# Designing a minibinder against LYR motif-containing protein 2

Target, LYR motif-containing protein 2 from Protostomia (possibly a single domain): MSKLPKAALSLKQFMLRQEVLKLYREIFRTIRQVPDKHSQMELKAWARHDFETNRQQCDEVAIKMLIQHGRRSLTELKTSLQLSEVNGEKK

Starting binder, 86 residues: SLFKLILKYLEKQVKILTKVLKNVEDSDDDDEIQQLIDEALYMVDIAEEYVEQSDESEANKSILRFLIKKIKKLIKKIKKKLKKKQ

The site was mostly helical, mixing hydrophobic target residues (F14, L21, Y24, F28, F51) with basic ones (R17, R25, R32, K44, R48, R55). The binder laid its second helix along this surface, while its first helix met target F14. All structures and effects on binding described here were computed, not measured.

Each round began from the working design, the best so far, and changes were discarded unless noted as kept.

## Round 1

Q35→F and Q53→I changed the second helix, where Q35 lay against target Y24 and F28, and Q53 grazed target A7, A8 and L9. The variant was predicted to bind worse. F35 added target R25, but binder D38 and E39 lost contact with target Y24, including D38's hydrogen bond. The ring may have crowded them, though neither change was tested alone.

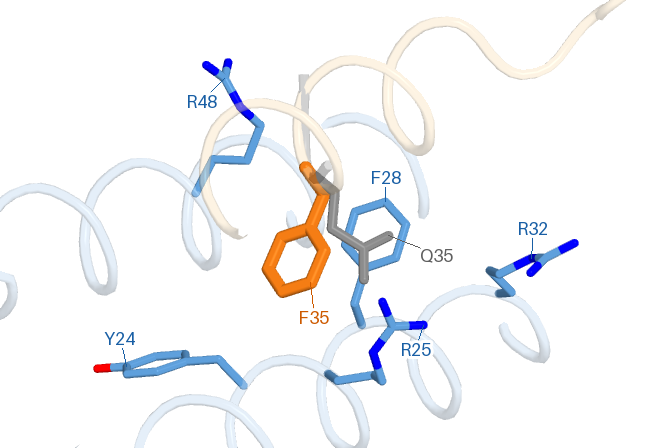
Q35→F near target Y24, R25 and F28, with the old side chain gray, the new one orange and target residues blue. Only one of the repeated predictions is pictured each time, with dashes for its possible hydrogen bonds; the description keeps to bonds found in a majority of the models.

## Round 2

I46→L replaced a residue touching target L9, F14 and R17, and E49→Q replaced a salt-bridge partner of that arginine. By the model, binding became less likely. L46 kept the same neighbours, while Q49 met target L9 and hydrogen-bonded to target Q13 and R17. Either the altered shape or the missing charge could have been responsible.

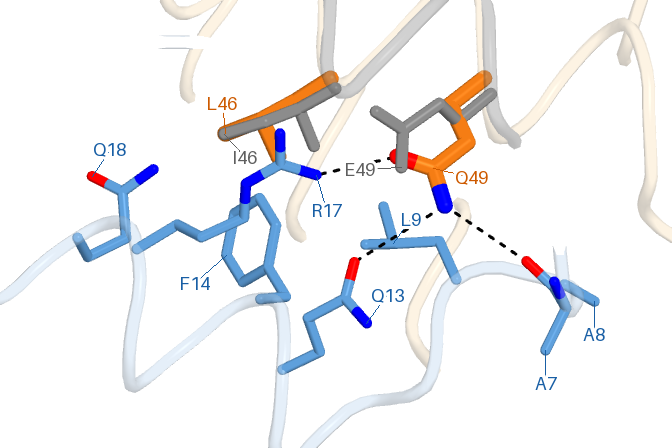
I46→L and E49→Q with target L9, Q13, F14 and R17.

## Round 3

L2→R was paired with Y42→N. Near the binder's N-terminus, L2 touched target L9, S10, L11 and F14; midway along the second helix, Y42 sat among target R17, V20, L21, F51 and R55. Predicted binding was far worse, and the binder could not be placed reliably. Losing two well-buried side chains was a plausible cause.

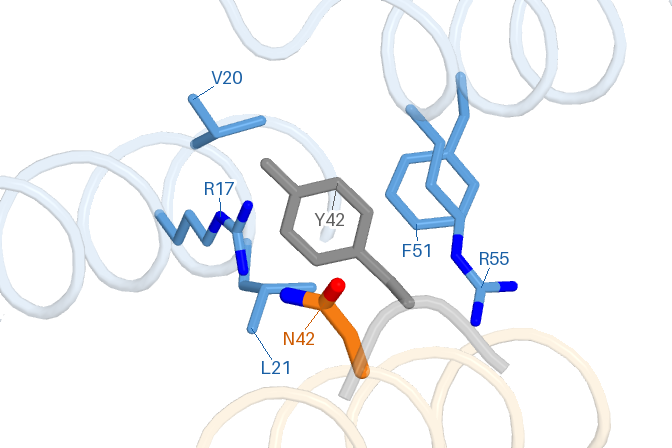
Y42→N among target R17, V20, L21, F51 and R55.

## Round 4

Q35→Y alone replaced the glutamine beside target Y24 and F28. This design was less likely to bind, by the model. It docked differently, with Y35 against target F51, E52 and R55. Together with round 1, this suggested that the original arrangement accommodated a ring here poorly.

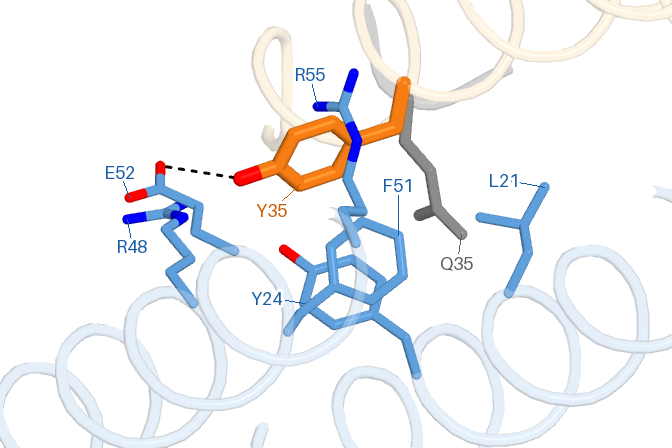
Q35→Y with target Y24, F51, E52 and R55, the old binder overlaid on the new pose.

## Round 5

This round combined L2→E, L5→M, L41→F and Y42→F. Binder L2 and L5 shared target F14, L41 leaned on target R55, and Y42 lay between target L21 and F51. The combination was predicted to bind far worse and gave no dependable complex. A charge at hydrophobic position 2 or extra bulk at 41 may have contributed, but the effects could not be separated.

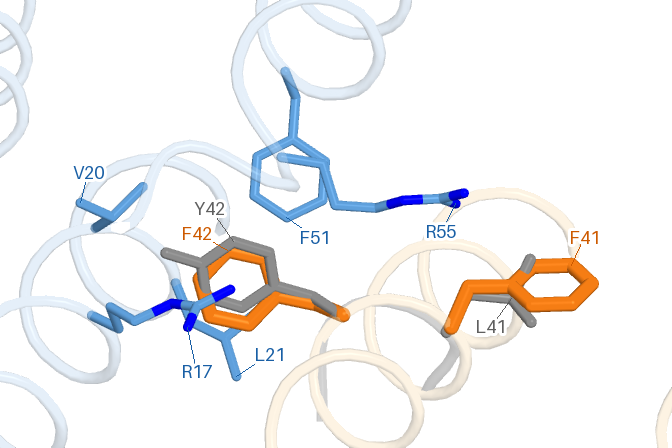
Y42→F and L41→F with target R17, L21, F51 and R55.

## Round 6

L41→D put an acid where leucine had rested against target R55. Predicted binding stayed about the same. D41 only brushed the arginine, probably being too short to pair with it.

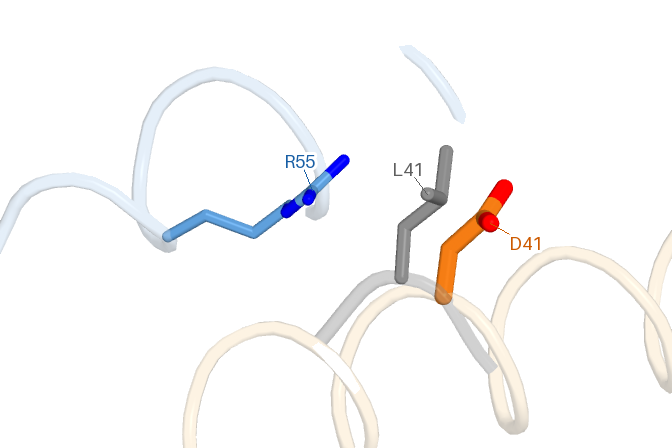
L41→D beside target R55.

## Round 7

I46→L was tried alone, at the contact with target L9, F14 and R17. The model predicted worse binding. Leucine touched the same residues, so the contacts did not explain the loss; isoleucine's branching may simply have fitted better.

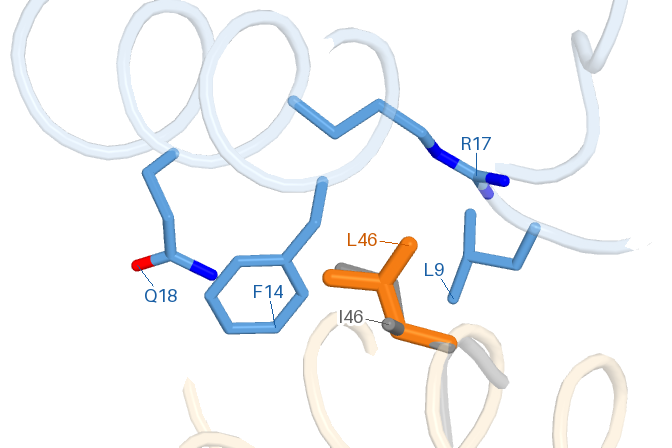
I46→L with target L9, F14 and R17.

## Round 8

E39→D shortened an acid that lay across target L21 and Y24 and formed a salt bridge with target R25. The variant was far less likely to bind, by the model, and its placement was uncertain. Since the charge was unchanged, glutamate's extra methylene probably supplied necessary reach and packing.

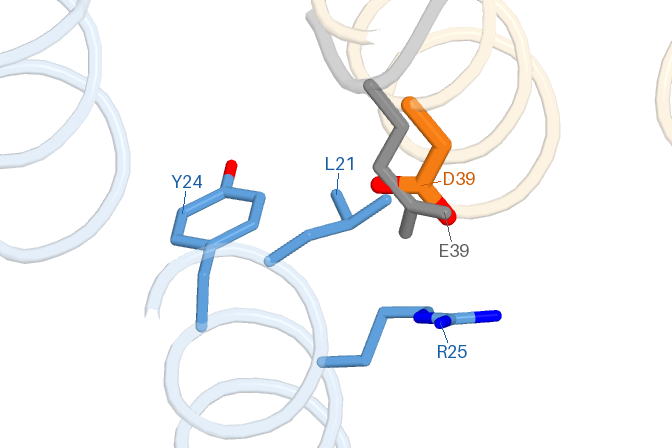
E39→D with target L21, Y24 and R25.

## Round 9

E32→F replaced the acid paired with target R32, near the start of the second helix. Predicted binding fell sharply, and no reliable complex emerged. Either the lost salt bridge or the bulky ring could have accounted for this.

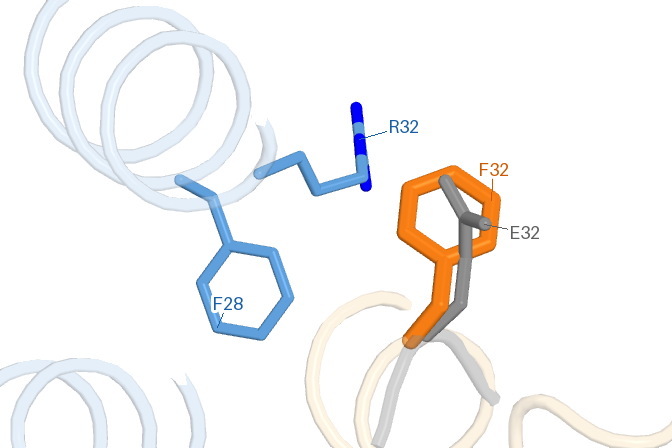
E32→F near target F28 and R32, overlaid on the working design's pose.

## Round 10

E32→V put a smaller hydrophobic residue in place of the same partner of target R32. It too was predicted to bind far worse, with no trustworthy placement. As both sizes fared badly, losing the acid seemed a likelier cause than bulk.

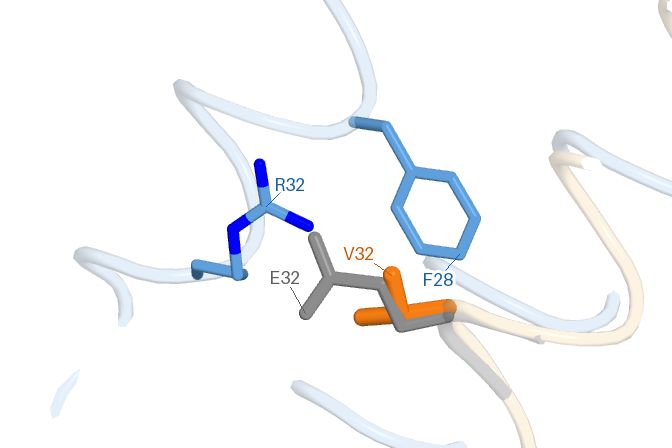
E32→V near target F28 and R32, overlaid on the working design's pose.

## Round 11

D31→G removed a side chain that touched target F28 and K44 and paired with target R48. By the model, the design was less likely to bind. G31 only skimmed target F28, and binder E39 lost its packing against target R25. The missing charge probably mattered, and glycine may also have loosened the helix.

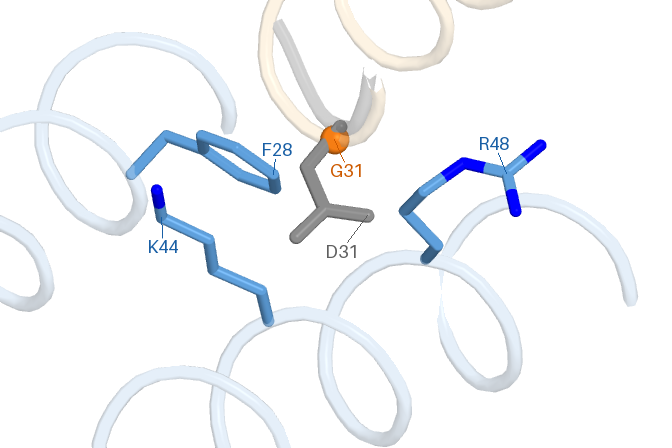
D31→G with target F28, K44 and R48.

## Round 12

Y9→S, D31→S, E32→A and M43→L came together. Binder Y9 and M43 had touched target F14, while D31 and E32 paired with target R48 and R32. Binding was predicted to be far worse, and the new contacts could not be established. Removing both acids echoed rounds 9 to 11, although thinner packing around target F14 may have contributed.

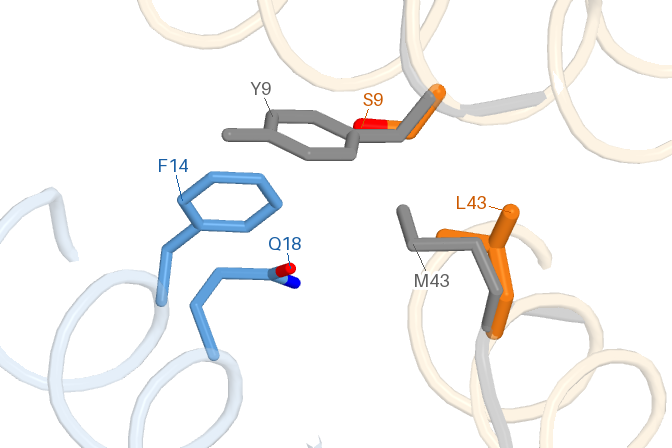
M43→L and Y9→S near target F14 and Q18, overlaid on the working design's pose.

## Round 13

L41→E exchanged the leucine against target R55 for glutamate. The variant was predicted to bind better and became the working design. E41 formed a salt bridge with that arginine, apparently spanning a gap that aspartate could not in round 6.

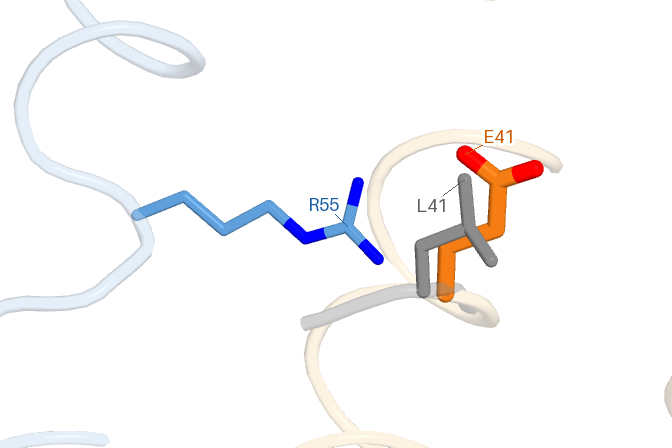
L41→E beside target R55.

## Round 14

The changes were M43→Q, E49→H, Q53→N and L64→I. M43 had touched target F14, E49 paired with target R17, and Q53 grazed target A7 and L9; L64, in the binder's third helix, made no consistent contact. The model rated binding more likely, and all four were kept.

Q43 hydrogen-bonded to target Q18 and met target L21. H49 hydrogen-bonded to the backbone of target A7 and touched target L9, N53 reached target K6, and I64 stayed outside the interface. These gains may together have outweighed the lost salt bridge.

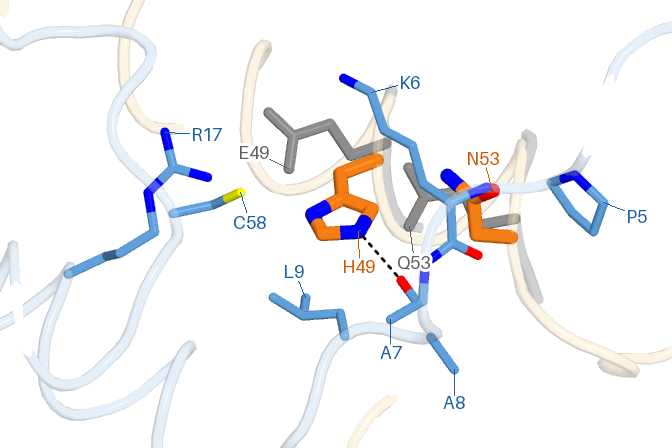
Q53→N and E49→H with target K6, A7, L9 and R17.

## Round 15

L2→Q and I6→P altered the binder's N-terminal end, where L2 touched target L9, L11 and F14, and I6 touched target F14. Predicted binding improved, and both were carried forward.

Q2 made no lasting contact, while P6 settled against target L11 and F14. Binder L5 and Y9 gained target M15, and binder Q35 hydrogen-bonded to target R32, although some packing elsewhere was lost. Proline is often tolerated near a helix's start, and the pair may have let the first helix reseat.

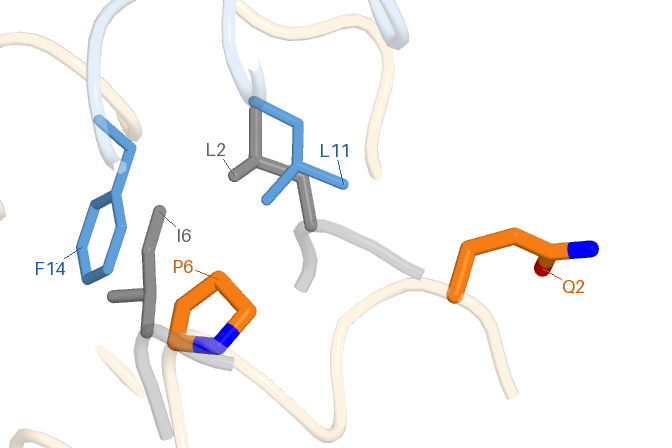
L2→Q and I6→P with target L11 and F14, the old binder overlaid on the new pose.

## Round 16

P6→N, E39→Q, E41→Q and H49→E were combined. P6 had touched target L11 and F14, E39 and E41 paired with target R25 and R55, and H49 by now only brushed target Q13, R17 and C58. The result was far less likely to bind, by the model.

N6 lost target L11, Q39 hydrogen-bonded to target R25, and Q41 merely rested against target R55. Neutralizing two central acids was a plausible, unisolated cause; restored salt bridges from binder E49 and E32 did not compensate.

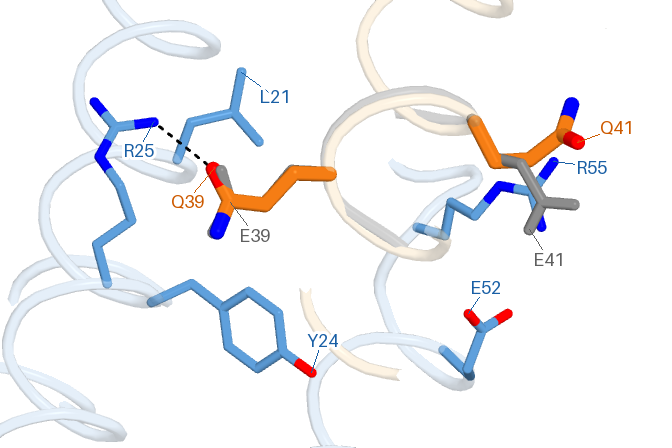
E39→Q and E41→Q with target L21, Y24, R25 and R55.

## Round 17

This round made D31→E, Q34→Y, Y42→F and I46→L. D31 now paired with target K44, Q34 touched target R48, Y42 hydrogen-bonded to target R17, and I46 met target F14 and R17. The model predicted far worse binding.

E31 moved its salt bridge to target R48, while Y34 and L46 kept their neighbours. F42 retained the ring contacts but lost the hydrogen bond. That loss may have compounded I46→L, which was unfavourable alone in round 7.

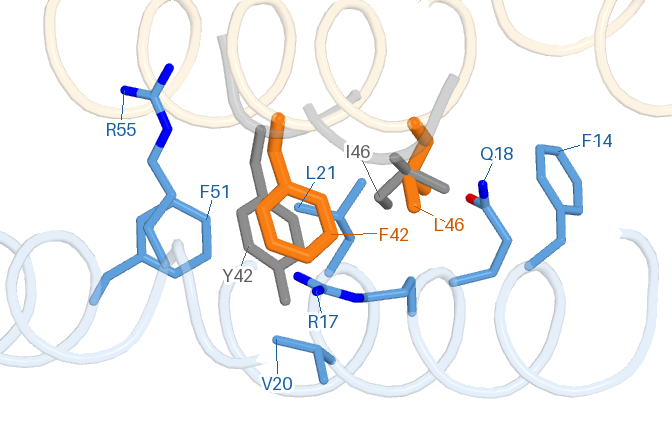
Y42→F and I46→L with target F14, R17, L21 and F51.

## The final design

The best design came from round 15 and carried L2→Q, I6→P, L41→E, M43→Q, E49→H, Q53→N and L64→I. It was predicted to bind far better than the start, with a confidently modelled interface.

Final sequence: SQFKLPLKYLEKQVKILTKVLKNVEDSDDDDEIQQLIDEAEYQVDIAEHYVENSDESEANKSIIRFLIKKIKKLIKKIKKKLKKKQ

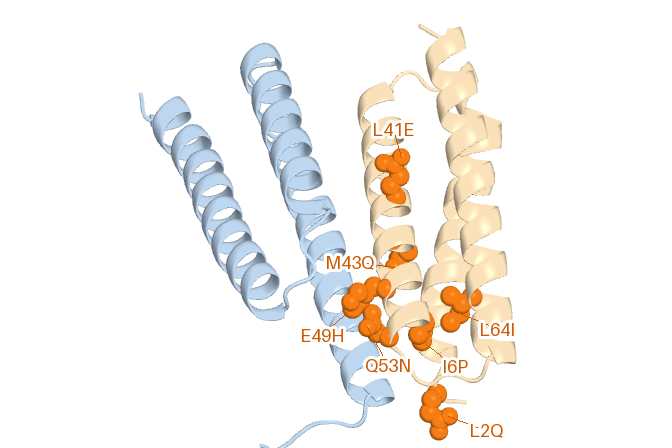
The final complex, with the target pale blue, the binder pale orange and changed side chains as orange spheres.

## What the target wanted

The predictions favoured a helix presenting acids to the target's basic residues. Length mattered: glutamate outperformed aspartate at binder positions 39 and 41, facing target R25 and R55. Binder D29, D31, D38 and D45 finally paired with target R32, K44, R48 and R55, respectively. Binder E32 tolerated neither hydrophobic replacement tried alone, although its salt bridge was absent from the final model.

Binder Y42 carried the central packing, I46 covered target F14, and glutamines at binder positions 35 and 43 combined packing with hydrogen bonds. Binder L5, P6 and Y9 supplied nonpolar surface for target L11, F14 and M15.

The predictions disfavoured aromatic rings at binder position 35, glycine at 31 and leucine at 46. Every variant replacing Y42 also fared far worse, though always alongside other changes. Even conservative swaps deserved caution, since reach and shape appeared to count alongside charge.